Target, the bacterial ribonuclease VapC: MSRAVLDASALLALLNQEVGAEKVAPFLADAAISTVNLAEVVTRLALAGMPESAIREVLNVLPLETVLFDVEQSIEVGLLAPATRPSGLSLGDRVCLVLARRLDATAVTADQAWADIDAGVSVKLIR

Starting nanobody, numbered sequentially along the chain: QVQLVESGGGLVQPGGSLRLSCAASGSSGLVLKMGWYRQAPGEQRESVASMGLLGPATYADSVKGRFTISRDNAKNTVALQMNSLKPEDTAVYYCHALVLAGFGFKNYWGQGTQVTVSS

Modelled complex:
């Protein structure tokens, strides 16, 4: 498997065993996630009522490389907006795409809006 | 290794209630899903109810509206409240957990607890 970068929807699908979760698991051997997308995942867990101690345990056992979001990535994310605007991708989606491009990795998502993105990044739809 | 310890089985009259409980312990790994299966004599094991980290609960058609699964993610425990029990609910009930450990999934099973519904 090539290296992967997960967006929040892909990681949440794995955690909650949603449709497509089985397609995320093979990528875990060499996977990364941006701290921005991780914040989205933690947000969803907190809104679902998961206490902090449980959230920390989930993060502790996940075999993911976390990558800090920095100024250069911020610029790249902003510059990606024109190419992704027709598809309606969020800030977090563009964060994931930028990280995948930087790592020469496949962006892994559950969001079908990514199917036809021309952002110079390979995309794997899990459903 | 994850170890699953069940409790709460027993003998009950038709229309009665039981609460099964199961705790997962012992190992590193993320418990993604917990649930209950049952097996009556001479039959294949069947899924009864399950719940992921974020829900929602999934139930077999034969128990919907009578059984309720709940999960405490912080303690890795799952419970099955069984109301309006019928003789056809008689079976050994097994706790099940799906665990992510390292780069793979593994299924774990409890030893089973007998539920008997009879007059």
């Amino acid at each position: 498997m090539s290296r992967a970068v997960l967006d929040a929807s892909a990681l949440l699908a794995l955690l909650n065993q949603e449709v497509g979760a089985e397609k995320v698991a093979p990528f875990l051997a060499d996977a990364a996630i941006s701290t921005v997308n991780l914040a989205e995942v933690v947000t969803r867990l907190a809104l679902a009522g998961m206490p902090e101690s449980a959230i920390r345990e989930v993060l502790n056992v996940l075999p993911l490389e976390t990558v800090l979001f920095d100024v250069e990535q911020s610029i790249e994310v902003g510059l990606l907006a024109p190419a992704t605007r027709p598809s309606g991708l969020s800030l977090g989606d563009r964060v994931c795409l930028v990280l995948a491009r930087r790592l020469d990795a496949t962006a892994v998502t559950a969001d079908q809006a990514w199917a036809d993105i021309d952002a110079g990044v390979s995309v794997k739809l899990i459903r | 290794q994850v170890q699953l310890v069940e409790s709460g089985g027993g003998l009950v009259q038709p229309g009665g209630s039981l609460r099964l409980s199961c705790a997962a312990s012992g190992s590193s790994g993320l418990v993604l899903k917990m649930g209950w299966y049952r097996q009556a004599p001479g039959e294949q094991r069947e899924s009864v109810a399950s719940m992921g980290l974020l829900g929602p609960a999934t139930y077999a058609d034969s128990v919907k509206g009578r059984f309720t699964i709940s999960r405490d993610n912080a303690k890795n425990t799952v419970a099955l409240q069984m109301n309006s029990l019928k003789p056809e609910d008689t079976a050994v009930y097994y706790c099940h957990a799906l665990v992510l450990a390292g780069f793979g999934f593994k299924n774990y099973w409890g030893q089973g607890t007998q539920v008997t519904v009879s007059s």

All structures and effects on binding described here were computed, not measured in experiments.

## Step 1: Leu53→Trp and Phe103→Ile

Together, Leu53→Trp in CDR2 and Phe103→Ile in CDR3 were predicted to weaken binding. Leu53 had packed against the target's Leu15 and Met50, with a backbone hydrogen bond to Asn16, while Phe103 had covered the target's Leu28, Ala29 and Pro63. The variant could not be placed reliably, so its contacts offered no explanation. The starting design remained the baseline.

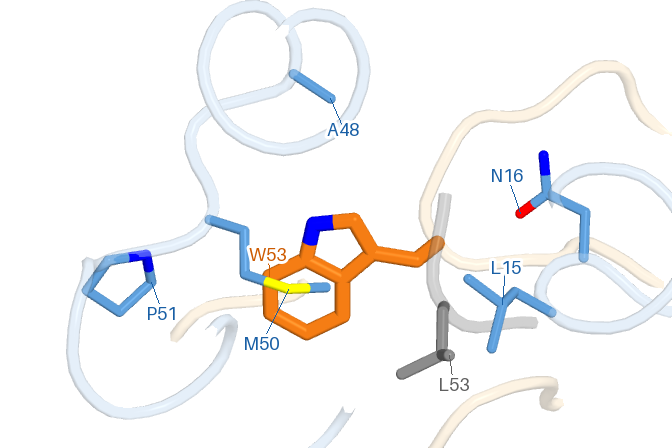
Leu53→Trp near the target's Leu15, Asn16 and Met50, with the old side chain gray, the new one orange and target residues blue. Here and below, any dashes link polar atoms that lie close in one sampled model; only those that persist from model to model count as bonds in the text.

## Step 2: Gly29→Val

Judged against the baseline, the Gly29→Val variant had a firmer predicted hold on the target. In CDR1, glycine had made no lasting contact, whereas valine grazed the target's Val61, and the binder's neighboring Leu30 gained packing on Leu62. Valine may have steadied the loop against this nonpolar patch. The edit was kept.

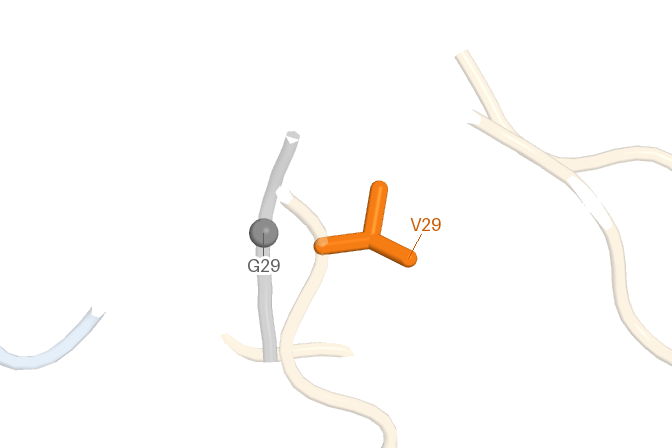
Gly29→Val, with no target residue near enough to be drawn.

## Step 3: Leu32→Phe

With Leu32→Phe in CDR1, modelled binding went down sharply. Leucine had rested on the target's Leu15 and Gln17, and the variant had no dependable pose. A rigid aromatic ring may not have fitted the space that leucine filled. The edit was dropped.

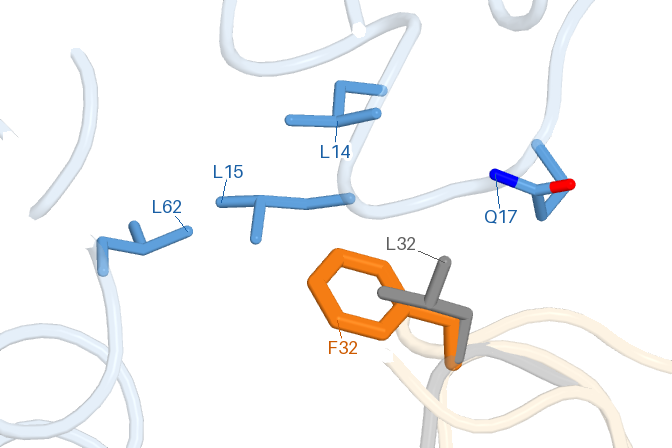
Leu32→Phe beside the target's Leu14, Leu15, Gln17 and Leu62.

## Step 4: Leu32→Ile and Leu53→Trp

The variant carrying Leu32→Ile and Leu53→Trp showed a large loss of predicted affinity. Both leucines had packed on the target's Leu15, and no convincing pose emerged without them. Isoleucine branches closer to the backbone and tryptophan is much bulkier, so either might have spoiled the fit. Neither was kept.

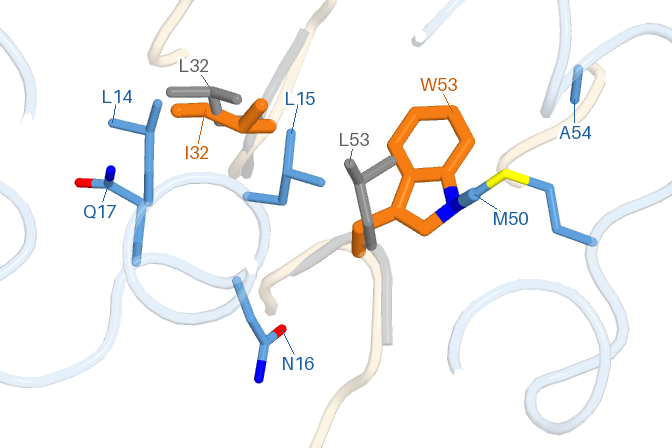
Leu32→Ile and Leu53→Trp around the target's Leu15, Asn16, Gln17 and Met50.

## Step 5: Phe105→Val

The expected effect of Phe105→Val on affinity was about nil. This CDR3 ring had lain across the target's Leu14, Gln17, Glu22 and Ala25, while valine only brushed Ala25. The ring's contacts apparently contributed little in this design. The baseline retained Phe105.

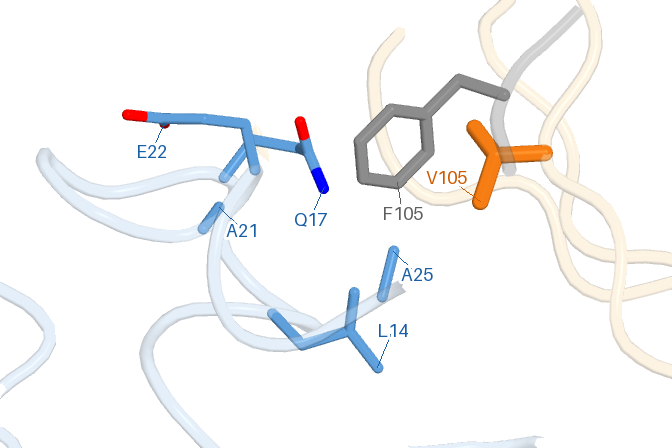
Phe105→Val facing the target's Leu14, Gln17, Glu22 and Ala25.

## Step 6: Leu54→Ile

Leu54→Ile in CDR2 probably left the binder holding the target more tightly, according to the prediction. Isoleucine preserved the backbone hydrogen bond to the target's Asn16 and the packing on Asn16 and Leu45, and it also reached Ala48. The binder's Leu53 gained a backbone-to-backbone hydrogen bond with Leu15. Earlier branching seemed to seat the loop better against the target's helices, and the edit was carried forward.

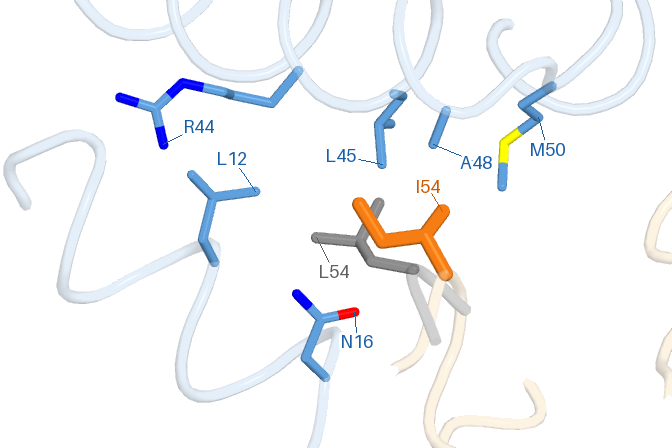
Leu54→Ile among the target's Asn16, Arg44, Leu45 and Ala48.

## Step 7: Leu53→Arg and Gly102→Ala

Leu53→Arg with Gly102→Ala was predicted to weaken binding greatly. Besides its backbone bond, Leu53 had packed on the target's Leu15, Met50 and Val58, while Gly102 in CDR3 had just skimmed Pro63. No trustworthy pose was found. A charge among nonpolar residues was a plausible cause, though alanine could also have disturbed CDR3. Both edits were discarded.

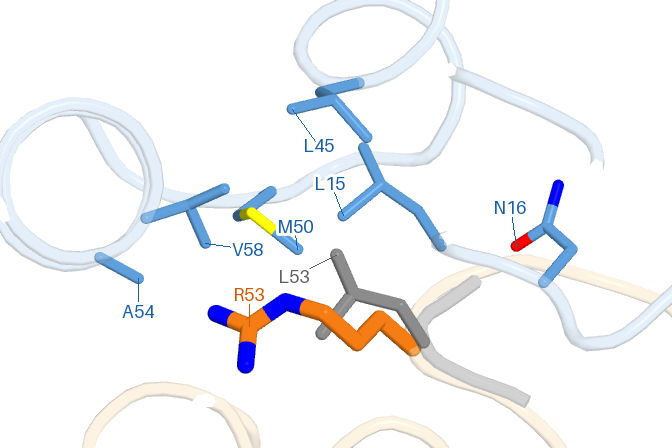
Leu53→Arg, laid onto the earlier design's pose, near the target's Leu15, Met50 and Val58.

## Step 8: Leu53→Glu and Gly55→Pro

Compared with the baseline, the variant with Leu53→Glu and Gly55→Pro had a far looser modelled grip. It could not be positioned with confidence. Glutamate brought a charge to the nonpolar site that Leu53 had occupied, and proline restricted the CDR2 backbone where Gly55 had lightly touched the target's Asn16. Either could have been responsible, and the baseline stood.

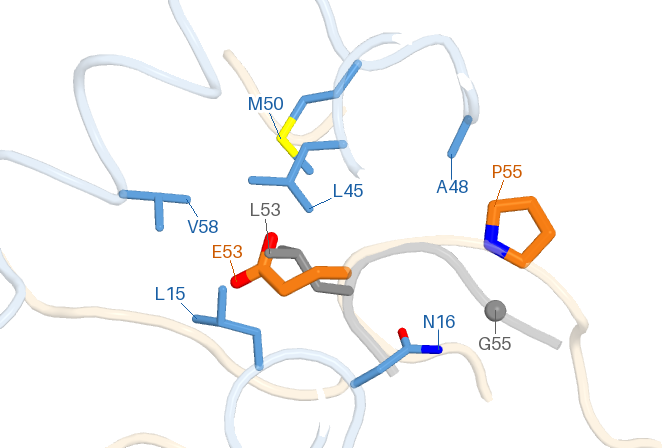
Leu53→Glu and Gly55→Pro near the target's Leu15, Asn16, Met50 and Val58.

## Step 9: Gly55→Thr and Phe105→Val

When Gly55→Thr and Phe105→Val were made together, computed binding went down. Threonine packed more fully on the target's Asn16, but valine gave up Glu22 and only grazed Leu14 and Ala25. The binder also lost Leu30's contact with Leu62 and Leu53's backbone bond to Leu15. Since Val105 alone had been neutral on an earlier baseline, suspicion fell on threonine distorting CDR2, without proof. Neither edit was kept.

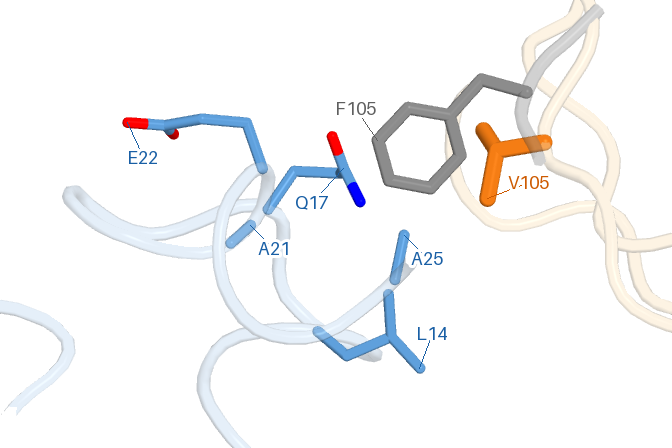
Phe105→Val opposite the target's Leu14, Glu22 and Ala25.

## Step 10: Leu32→Trp and Phe103→Trp

Combining Leu32→Trp and Phe103→Trp gave a steep loss of predicted affinity. The old side chains had contacted the target's Leu15 and Gln17, and its Leu28, Ala29 and Pro63, respectively. The variant yielded no reliable pose. Crowding at position 32 would agree with step 3, but Trp103 was never tested alone. The pair was dropped.

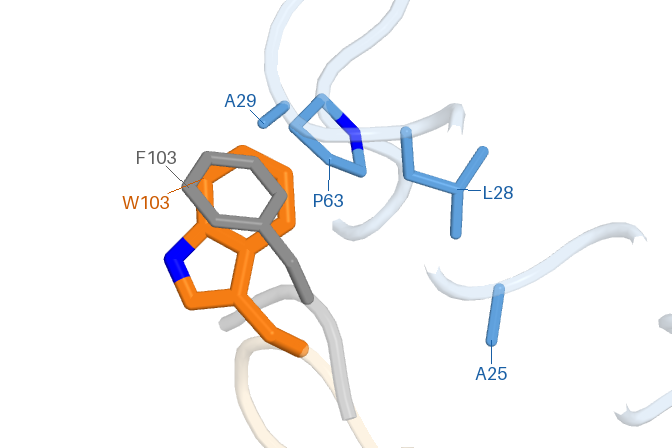
Phe103→Trp over the target's Ala25, Leu28, Ala29 and Pro63.

## Step 11: Ser28→Gly and Phe103→Ser

The predicted effect of Ser28→Gly with Phe103→Ser was beneficial. In CDR1, Ser28 had brushed the target's Glu57 and Val61, and glycine brushed only Val61. Ser103 held on to the target's Leu28 but let go of Ala29 and Pro63, while the binder's Phe105 newly reached Leu28. These mostly reduced contacts did not explain the gain. Both edits entered the baseline.

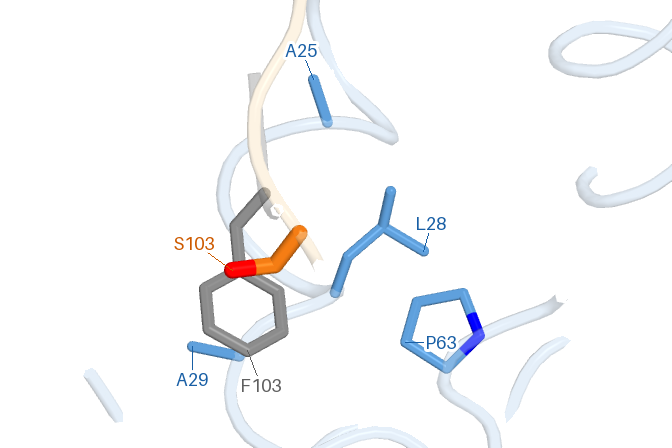
Phe103→Ser by the target's Ala25, Leu28, Ala29 and Pro63.

## Step 12: Leu30→Ile and Ser103→Ile

Leu30→Ile and Ser103→Ile likely left the binder more tightly attached, as modelled. Ile30 in CDR1 met the same target residues as leucine: Val58, Val61 and Leu62. Ile103 kept Leu28 and recovered Ala29 and Pro63, a nonpolar patch suited to an aliphatic side chain. Elsewhere, the binder's Leu53 gained a backbone hydrogen bond to Asn16, Ile54 packed on Arg44, and Leu100 on Pro63. Both edits were kept, though their shares could not be separated. Ile103's presence here hinted that Trp53 had caused the loss in step 1.

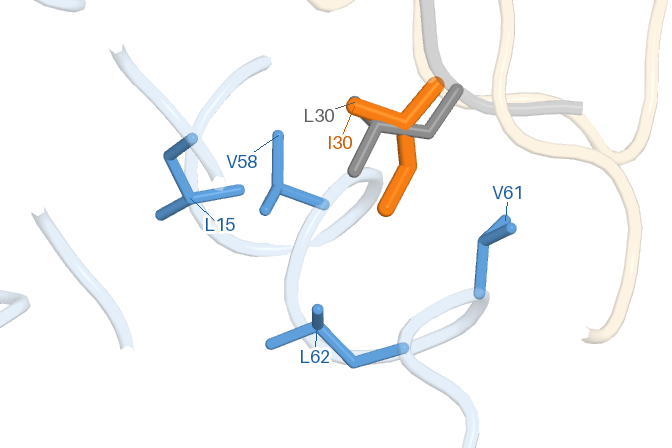
Leu30→Ile against the target's Leu15, Val58, Val61 and Leu62.

## Step 13: Leu32→Ser

Leu32→Ser was expected to weaken binding severely. Serine traded packing on the target's Leu15 and Gln17 for a hydrogen bond to Leu15's backbone. The binder's Phe105 picked up Gln17, but Leu53 lost its backbone bond to Leu15, and Leu100 and Ile103 both left Pro63. With larger and smaller residues faring badly, the site seemed to need leucine's size and shape. Leu32 stayed.

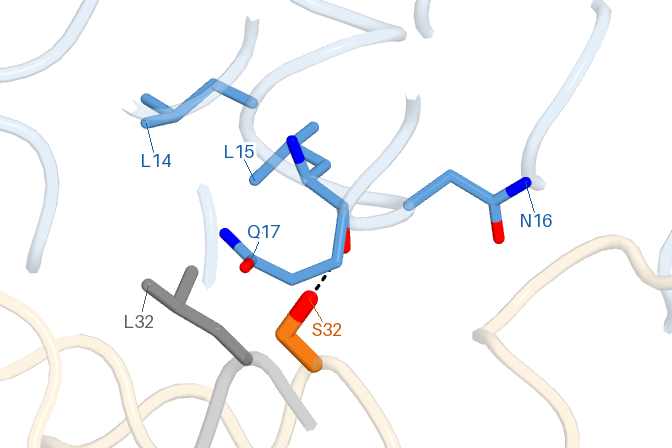
Leu32→Ser next to the target's Leu14, Leu15, Asn16 and Gln17.

## Step 14: Ile103→Pro and Phe105→Val

Set against the baseline, the variant with Ile103→Pro and Phe105→Val had a looser predicted hold. Pro103 retained only the target's Leu28, and Val105 merely grazed Ala25, giving up Leu14 and Leu28. The binder's Ile30 gained Leu15 and Gly55 gained a backbone bond to Asn16, but Leu53's bond to Leu15, Ile54's packing on Arg44 and Leu100's on Pro63 disappeared. Shrinking both side chains may have left CDR3 too little grip. Neither edit was adopted.

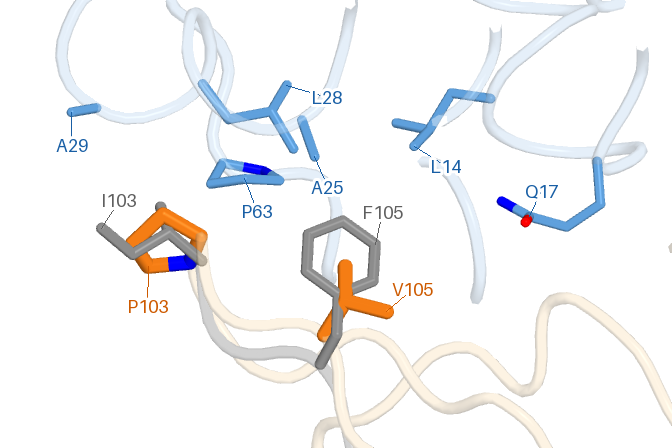
Ile103→Pro and Phe105→Val along the target's Leu14, Ala25, Leu28, Ala29 and Pro63.

## Step 15: Val29→Asp

With Val29→Asp, predicted binding fell. The light touch on the target's Val61 vanished, as did the backbone bond from the binder's Leu53 to Asn16. Valine had now beaten both glycine and aspartate, suggesting that some nonpolar bulk helped at this edge. Val29 was retained.

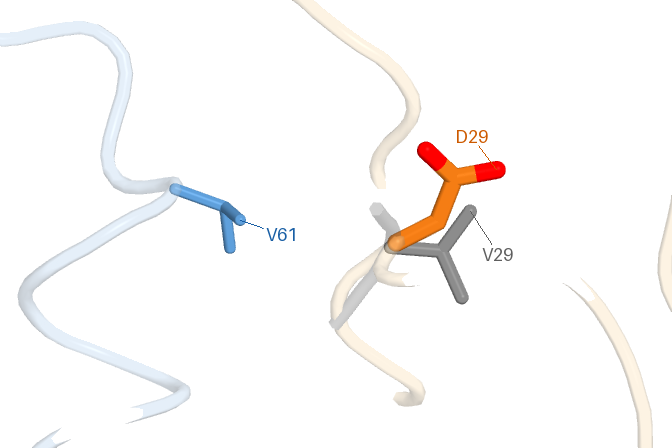
Val29→Asp near the target's Val61.

## Step 16: Ile30→Tyr

The Ile30→Tyr variant showed a large loss of computed affinity. Tyrosine still packed on the target's Val58 and Val61 but exchanged Leu62 for Glu57. The binder's Ile54 gained Met50 and lost Arg44, while Leu32 left Gln17 and Leu100 left Pro63. The long ring with its polar tip probably shifted the binder on this nonpolar surface. The edit was dropped.

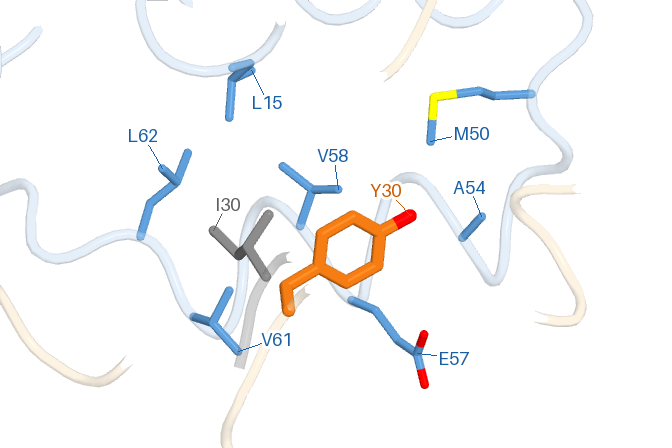
Ile30→Tyr beside the target's Glu57, Val58, Val61 and Leu62.

## Step 17: Ile54→Pro

The modelled effect of Ile54→Pro on affinity was strongly detrimental. Proline packed on the target's Asn16 and Leu45 but lost Arg44, Ala48 and the backbone bond to Asn16. The binder's Leu53 lost both its backbone bonds, and Lys33 left Gln17, although Phe105 gained Glu22. Proline has no amide hydrogen and constrains the chain, which likely undid CDR2's hydrogen bonding. Ile54 stayed.

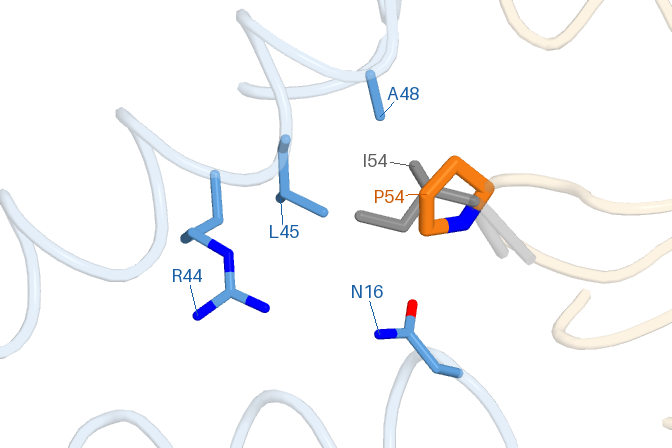
Ile54→Pro near the target's Asn16, Arg44, Leu45 and Ala48.

## The best design

The best design came from step 12 and carried Ser28→Gly, Gly29→Val, Leu30→Ile, Leu54→Ile and Phe103→Ile. It was predicted to bind far better than the start, with a confidently modelled interface.

Final sequence: QVQLVESGGGLVQPGGSLRLSCAASGSGVIVLKMGWYRQAPGEQRESVASMGLIGPATYADSVKGRFTISRDNAKNTVALQMNSLKPEDTAVYYCHALVLAGIGFKNYWGQGTQVTVSS

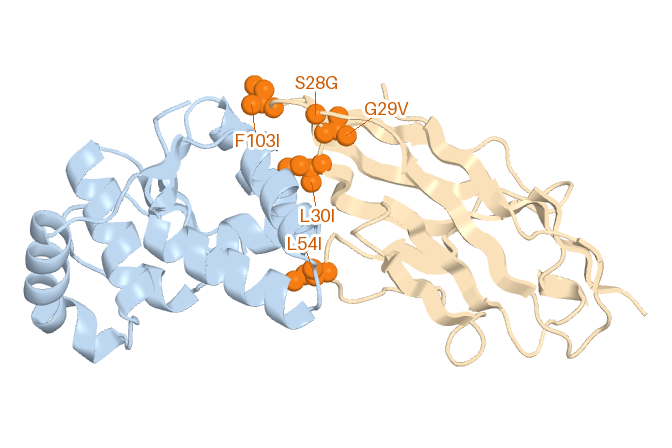
The whole final complex, with the target pale blue, the binder pale orange and side chains that differ from the start as orange spheres.

## What the target wanted

The predictions favored mostly aliphatic side chains around the target's Leu15, supported by backbone hydrogen bonds. The binder's Leu32 packed on Leu15 and Gln17, and Leu53 on Leu15 and Met50. Every variant replacing either leucine did worse, although position 53 was never edited alone. Ile54 was preferred against the target's Arg44, Leu45 and Ala48, with the CDR2 backbone bonded to Leu15 and Asn16 and glycine left at position 55.

In CDR1, the predictions favored isoleucine or leucine at position 30 against the target's Val58, Val61 and Leu62, with valine at 29. CDR3 was more forgiving. Ile103 suited the target's Leu28, Ala29 and Pro63, yet serine there also appeared in an improved design. Replacing Phe105 with valine was neutral alone and unfavorable in both pairings.

The changes to avoid, as modelled, were aromatic rings at binder positions 30, 32 and 53, serine at 32, aspartate at 29, charges at 53 and proline in CDR2.